The binder, an antibody Fv, covered two helical stretches and a short loop on a peptidase M15B domain-containing protein from an Armatimonadota bacterium. This surface mixed small, exposed alanines with charged side chains.

Target sequence: MQEPARNTSLDALTPEFRSKLQKLIDAMKALGFDPVVFEAKRSLERQKWLYGVGRTHDKGKKPITWTMHSEHLTGNAADVISKKHGWNSVDFYTHLKAEAAEVGLHTIPQEGCHIQLKAP

Starting design: VH: QVKLVESGGGVVQPGRSLRLSCEASGFDFSSKKMHWVRQAPGKGLEWVAVIYHDGSFKYYADSVKGRFTISRDNSKNTVFMQMDSLRAEDTAVYYCHRMYRFSSDGGDYWGQGTLVTVSS VL: DIQMTQSPSTLSASVGDRVTITCRASQSVDDWLAWYQQKAGKAPKLLIYKADNLESGVPSRFSGSGSETDFTLTISSLQPDDVATYYCQQSYGHLVTFGQGTKVEIK

Numbering runs sequentially along each chain, and binder residues are marked VH or VL. All structures and binding changes described here were computational predictions, not experimental observations.

In the starting design, CDR-H2 lay over target T94, H95, A98 and A101, while VH K33 and VH R101 formed salt bridges with target E99. CDR-H3 also reached target K23 and A27, and the VL loops gathered around target A30.

## Trial 1

VH S31→Y/VL G93→Y made a much poorer predicted binder than the starting design. VH S31 in CDR-H1 had only grazed target E102, whereas VL G93 in CDR-L3 had formed a backbone-to-backbone hydrogen bond with target A30. The variant could not be placed reliably. A tyrosine may have crowded that close backbone approach, although neither mutation was tested alone.

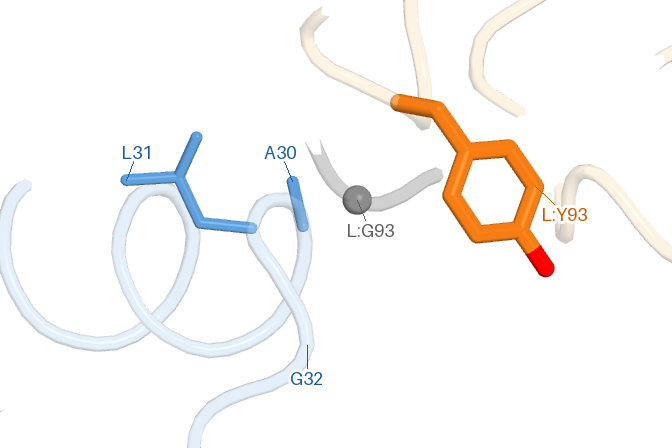
VL G93→Y near target A30, L31 and G32, with the old side chain gray, the new one orange and target residues blue. In every panel, a dashed line is a polar contact in that particular model; a bond that most other predictions lack is treated as absent in the text.

## Trial 2

With VH H53→V/F102→S, computed binding went down sharply. VH H53 in CDR-H2 had covered target A98 and A101, and VH F102 in CDR-H3 had rested against target K23, A27 and V103. No dependable complex emerged, perhaps because removing both rings reduced coverage of both helices at once.

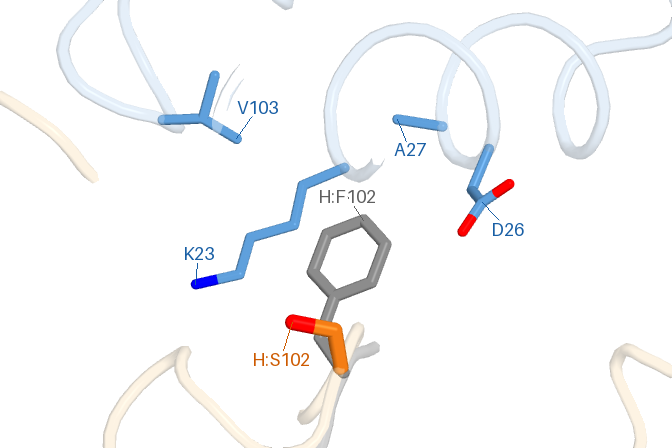
VH F102→S with target K23, D26, A27 and V103.

## Trial 3

VH S31→T/Y52→I/S104→K came out ahead in the prediction and became the working design. VH T31, one methyl group larger than serine, now met target A101. In CDR-H2, VH I52 kept the tyrosine's contact with target A98 but gave up its hydrogen bond to target E99. In CDR-H3, VH K104 found no stable partner, whereas the serine had hydrogen-bonded to target K23.

Elsewhere, VH R98 gained a salt bridge with target E102 and VH H53 reached target K97, while VH F57 left target T94 and VH Y59 lost its hydrogen bond to target H95. Closer nonpolar contact and the new charge pair may have outweighed the lost bonds, but no single mutation could be credited.

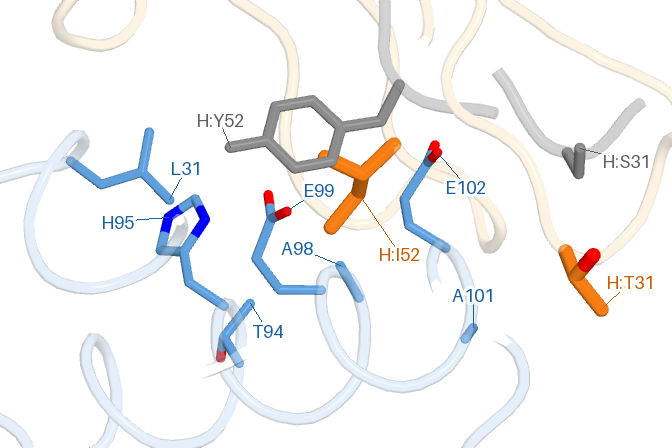
VH Y52→I/S31→T with target L31, T94, H95, A98, E99, A101 and E102.

## Trial 4

VH K33→N/D54→W/R101→M was computed to be strongly unfavorable. VH K33 in CDR-H1 had paired with target E99 and made a backbone hydrogen bond to target E102. VH D54 in CDR-H2 had paired with target K97, while VH R101 in CDR-H3 had only brushed the surface. The variant's position was uncertain, plausibly because neutral replacements could sustain neither salt bridge.

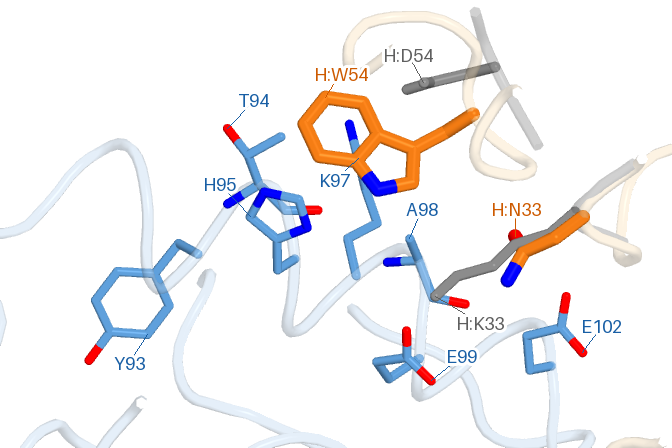
VH D54→W/K33→N, laid onto the earlier design's pose, with target Y93, T94, H95, K97, A98, E99 and E102.

## Trial 5

After VH I52→V/F102→Q, predicted binding was essentially unchanged, and the working design stood. The shorter VH V52 still reached target A98. VH Q102 lost the ring's contact with target A27 but stayed against target K23 and hydrogen-bonded to its backbone. VH K32 also gained a bond to the backbone of target E102. These polar contacts may have offset the lost nonpolar surface.

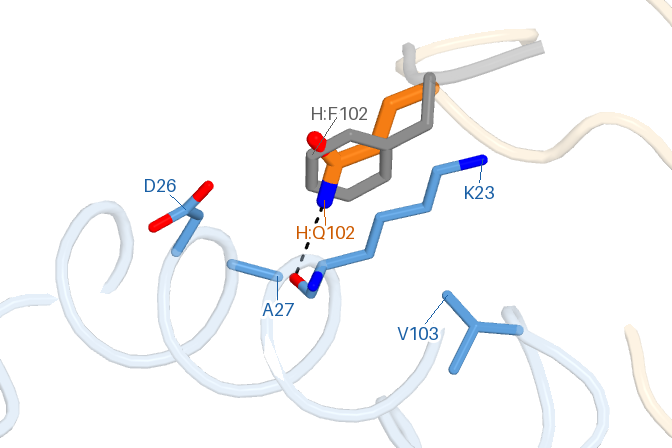
VH F102→Q with target K23, D26, A27 and V103.

## Trial 6

VH I52→T/F102→P came out far behind in the prediction. The original side chains had touched target A98 and target K23 and A27, respectively, but the variant had no trustworthy placement. Proline may have constrained CDR-H3 while offering less surface, though the polar threonine's share of the loss was unknown.

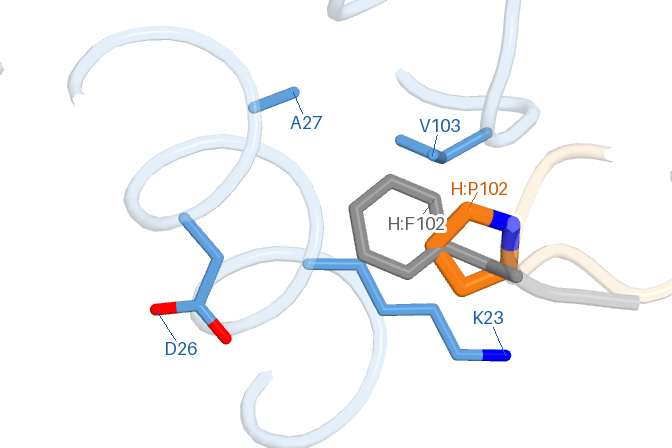
VH F102→P, laid onto the earlier design's pose, with target K23, D26, A27 and V103.

## Trial 7

VH K104→S/VL W32→Y gave a better predicted binder, which became the working design. Restoring VH S104 did not restore its hydrogen bond, and like the lysine it made no lasting contact. In CDR-L1, VL W32 had spanned target D26, A27 and A30, whereas the smaller tyrosine touched only A30.

VH R101 now settled against target A30, while VH F102 left target K23 and VH K33 lost its nonpolar contact with target E102. The contacts did not clearly explain the gain. The smaller ring may have made room for CDR-H3, or removing a lysine near target K23 may have eased repulsion.

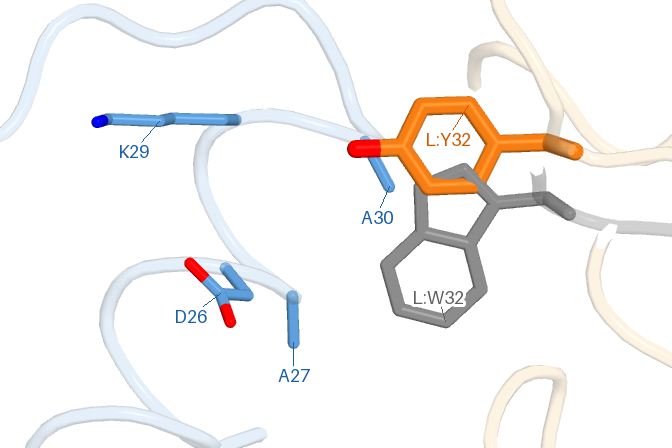
VL W32→Y with target D26, A27, K29 and A30.

## Trial 8

Computed binding fell steeply with VH T31→D/R98→F. VH T31 had lain against target A101, and VH R98, at the base of CDR-H3, had paired with target E102. No reliable complex was predicted. Removing a positive charge and adding a negative one probably suited this glutamate-bearing helix poorly.

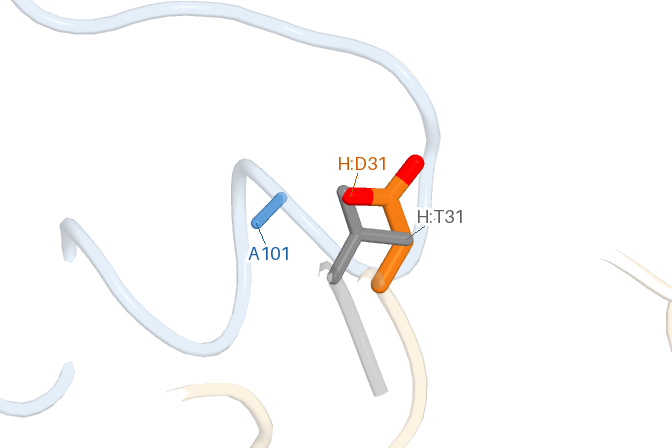
VH T31→D beside target A101.

## Trial 9

VH F57→L/R98→P/VL Y32→H was a far poorer predicted binder. In CDR-H2, VH L57 kept the ring's contact with target H95 and added T94, and VL H32 still met target A30. VH P98, however, could not replace the salt bridge to target E102. The binder shifted, separating VH Y100 from target E102 and VH R101 from target A30. The lost charge and a distorted CDR-H3 base were plausible causes.

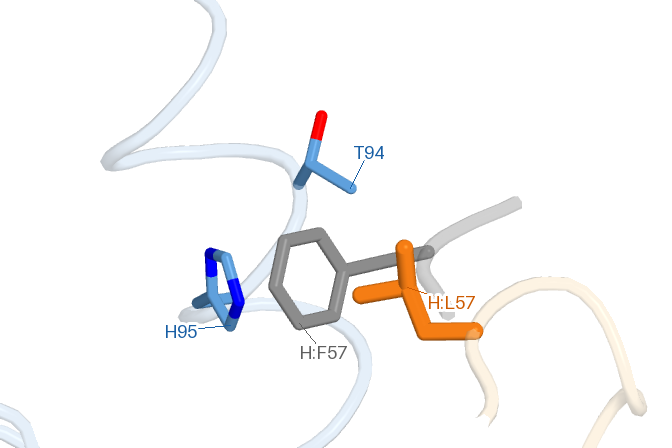
VH F57→L with target T94 and H95.

## Trial 10

VH T31→K/VL H94→P fell far behind the working design in the prediction. VH T31 had contacted target A101, while VL H94 in CDR-L3 had bridged the two helices at target L31 and H95. The variant could not be positioned with confidence. Proline would remove that bridging ring and might disturb the neighboring VL G93 backbone bond, though the lysine's role was not isolated.

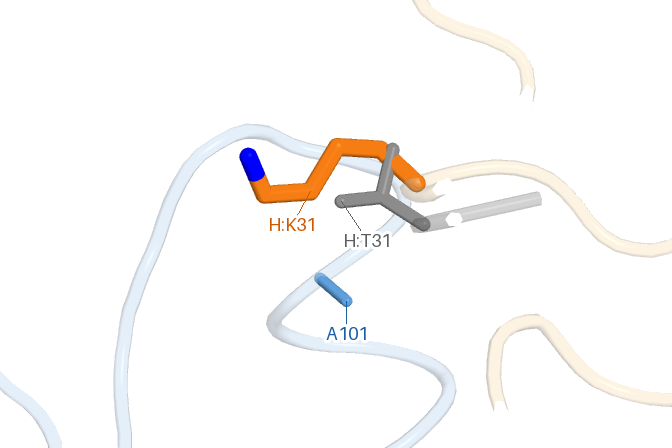
VH T31→K beside target A101.

## Trial 11

The pair VH F57→D/VL G93→L was computed to be highly unfavorable. It removed the ring lying against target H95 and put a bulky side chain where the VL backbone bonded to target A30. The resulting placement was unreliable. Together with trials 1 and 9, this suggested preferences for the glycine and the phenylalanine, although each was only changed in combination.

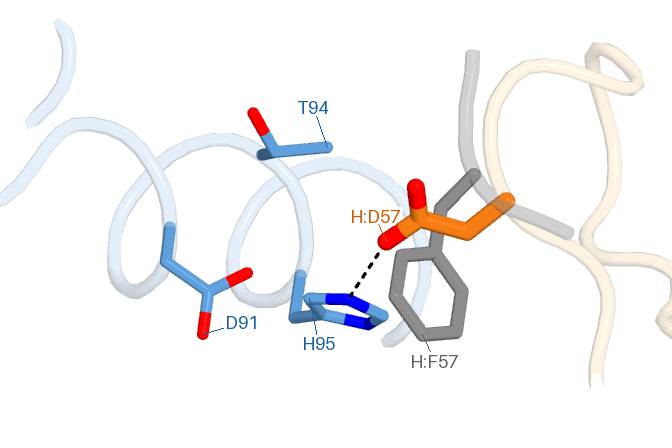
VH F57→D with target D91, T94 and H95.

## Trial 12

With VH Y100→F/VL Y92→P, computed binding went down. In CDR-H3, VH F100 lacked the tyrosine's contact with target E102, suggesting a role for the hydroxyl. In CDR-L3, VL Y92 had covered target A30 and G32, whereas proline only skimmed target L31. VH R101 also left target A30. New contacts from VH S56 to target K97 and VH F57 to target T94 apparently did not compensate.

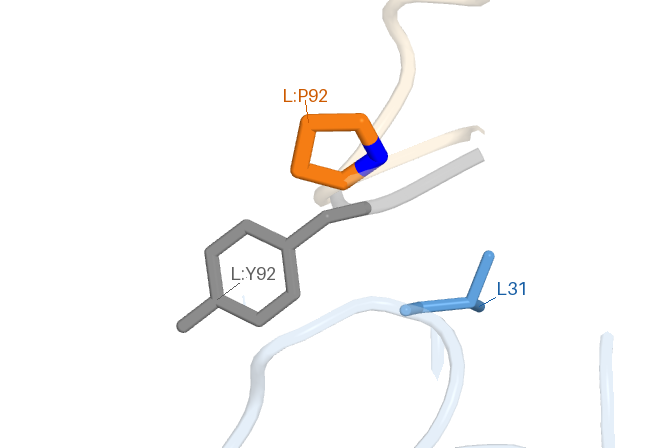
VL Y92→P near target L31, with the old binder laid onto the new pose.

## Trial 13

VH T31→K/I52→Y came out level in the prediction and was not carried forward. VH K31 only grazed target A101, where threonine had sat closely, but VH Y52 added target H95 to the A98 contact. VH H53 traded target K97 and A101 for hydrogen bonds to target E102, and VH K33 exchanged its backbone bond to E102 for nonpolar contact. The lysine was tolerated here, pointing to VL H94→P as the likelier liability in trial 10.

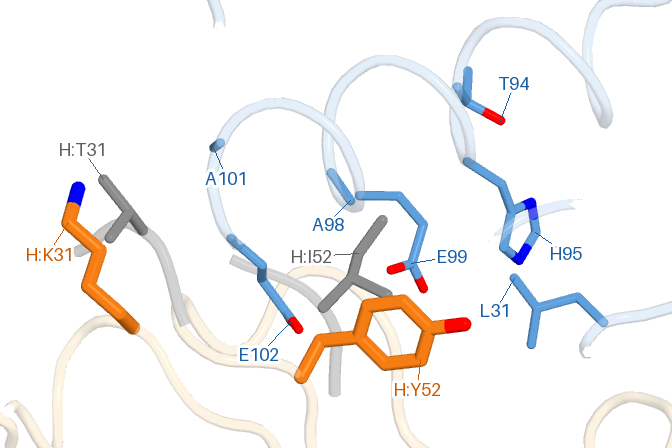
VH I52→Y/T31→K with target L31, T94, H95, A98, E99, A101 and E102.

## Trial 14

VH R98→K/R101→S/F102→P, all in CDR-H3, yielded a poorer predicted binder. VH K98 kept the charge but lost the salt bridge to target E102, perhaps for lack of arginine's reach. VH S101 and P102 both lost their predecessors' contact with target A30, although the proline retained target D26 and A27. VH Y100 also left target E102. Gains elsewhere, including a hydrogen bond from VH S103 to target E99, seemed insufficient.

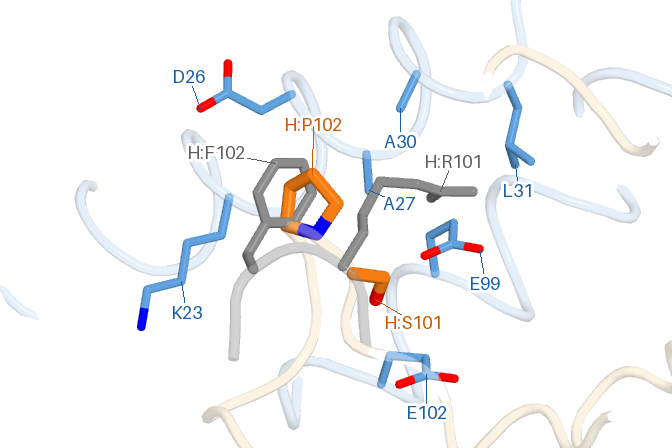
VH F102→P/R101→S with target K23, D26, A27, A30, L31, E99 and E102.

## Trial 15

VH I52→S/VL Y32→M left computed binding about the same, so the working design was kept. VH S52 scarcely reached target A98, but VH F57 now covered it and VH Y59 regained its bond to target H95. VL M32 replaced the ring against target A30, and VL H94 added target F33. These contacts may have balanced the departure of VH Y100 from target E102 and VH R101 from target A30.

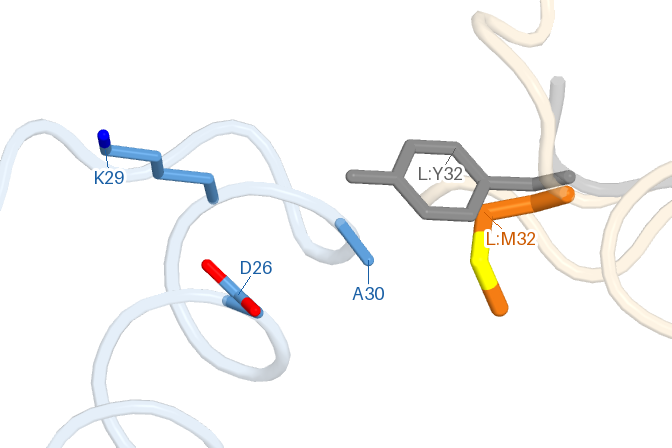
VL Y32→M with target D26, K29 and A30.

## Trial 16

VH K32→L/K33→R/Y100→F came out behind in the prediction. In CDR-H1, VH L32 met target E102 more closely than the lysine had, and VH R33 preserved the bonds to target E99 and E102 while adding target L31. As in trial 12, VH F100 lost target E102. VH R101 left target A30 for a salt bridge with E99, and VH F102 left target D26 and A27 as VH S103 reached K23 and A27. This CDR-H3 rearrangement may have cost more than the added contacts supplied.

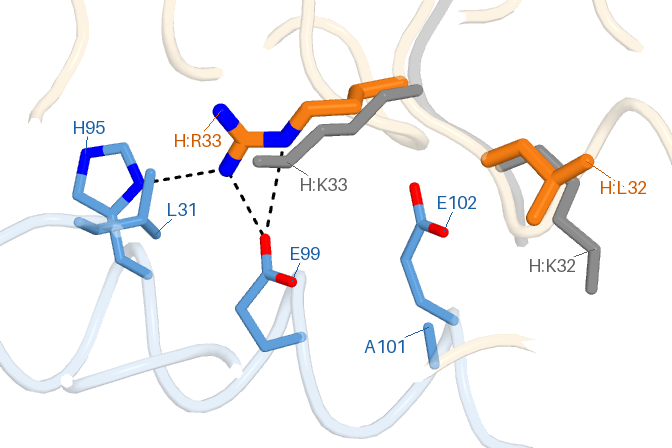
VH K33→R/K32→L with target L31, H95, E99, A101 and E102.

## Final design and target preferences

The best design overall came from trial 7 and differed from the start by VH S31→T/Y52→I/VL W32→Y, VH 104 having returned to serine. It was a much better predicted binder than the starting design, with a modelled interface of moderate confidence.

Final design: VH: QVKLVESGGGVVQPGRSLRLSCEASGFDFSTKKMHWVRQAPGKGLEWVAVIIHDGSFKYYADSVKGRFTISRDNSKNTVFMQMDSLRAEDTAVYYCHRMYRFSSDGGDYWGQGTLVTVSS VL: DIQMTQSPSTLSASVGDRVTITCRASQSVDDYLAWYQQKAGKAPKLLIYKADNLESGVPSRFSGSGSETDFTLTISSLQPDDVATYYCQQSYGHLVTFGQGTKVEIK

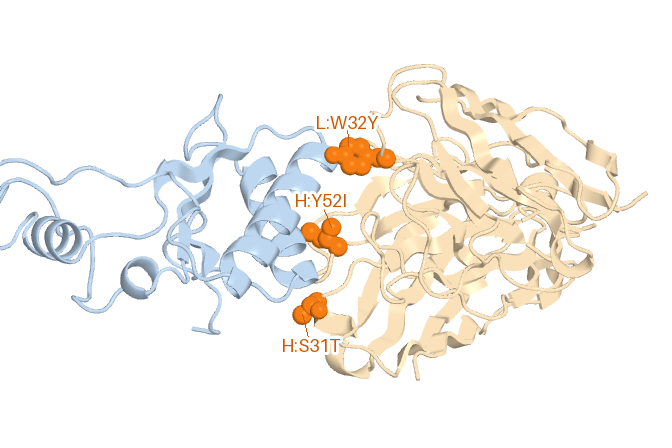
The whole final complex, with the target pale blue, the binder pale orange and side chains that differ from the start as orange spheres.

Because mutations always came in groups, preferences at single positions remained inferences. The predictions favored positive charge facing the two target glutamates, with VH K33 at E99 and VH R98 at E102, supported by VH Y100. Every variant that replaced one of these three came out behind, even when the change was conservative.

They also favored close coverage of the target's alanines. VH T31, I52 and H53 lay over A98 and A101, while VH R101, VH F102, VL Y32 and VL Y92 surrounded A30. Glycine at VL 93 appeared to suit the backbone bond to A30, and the rings of VH F57 and VL H94 suited target H95.

There was latitude, in the combinations tried, for valine, tyrosine or serine at VH 52, lysine at VH 31, glutamine at VH 102 and methionine at VL 32. The predictions argued against removing the salt bridges, adding bulk at VL 93, placing aspartate at VH 31 or 57, and introducing proline at the contact positions of either CDR3.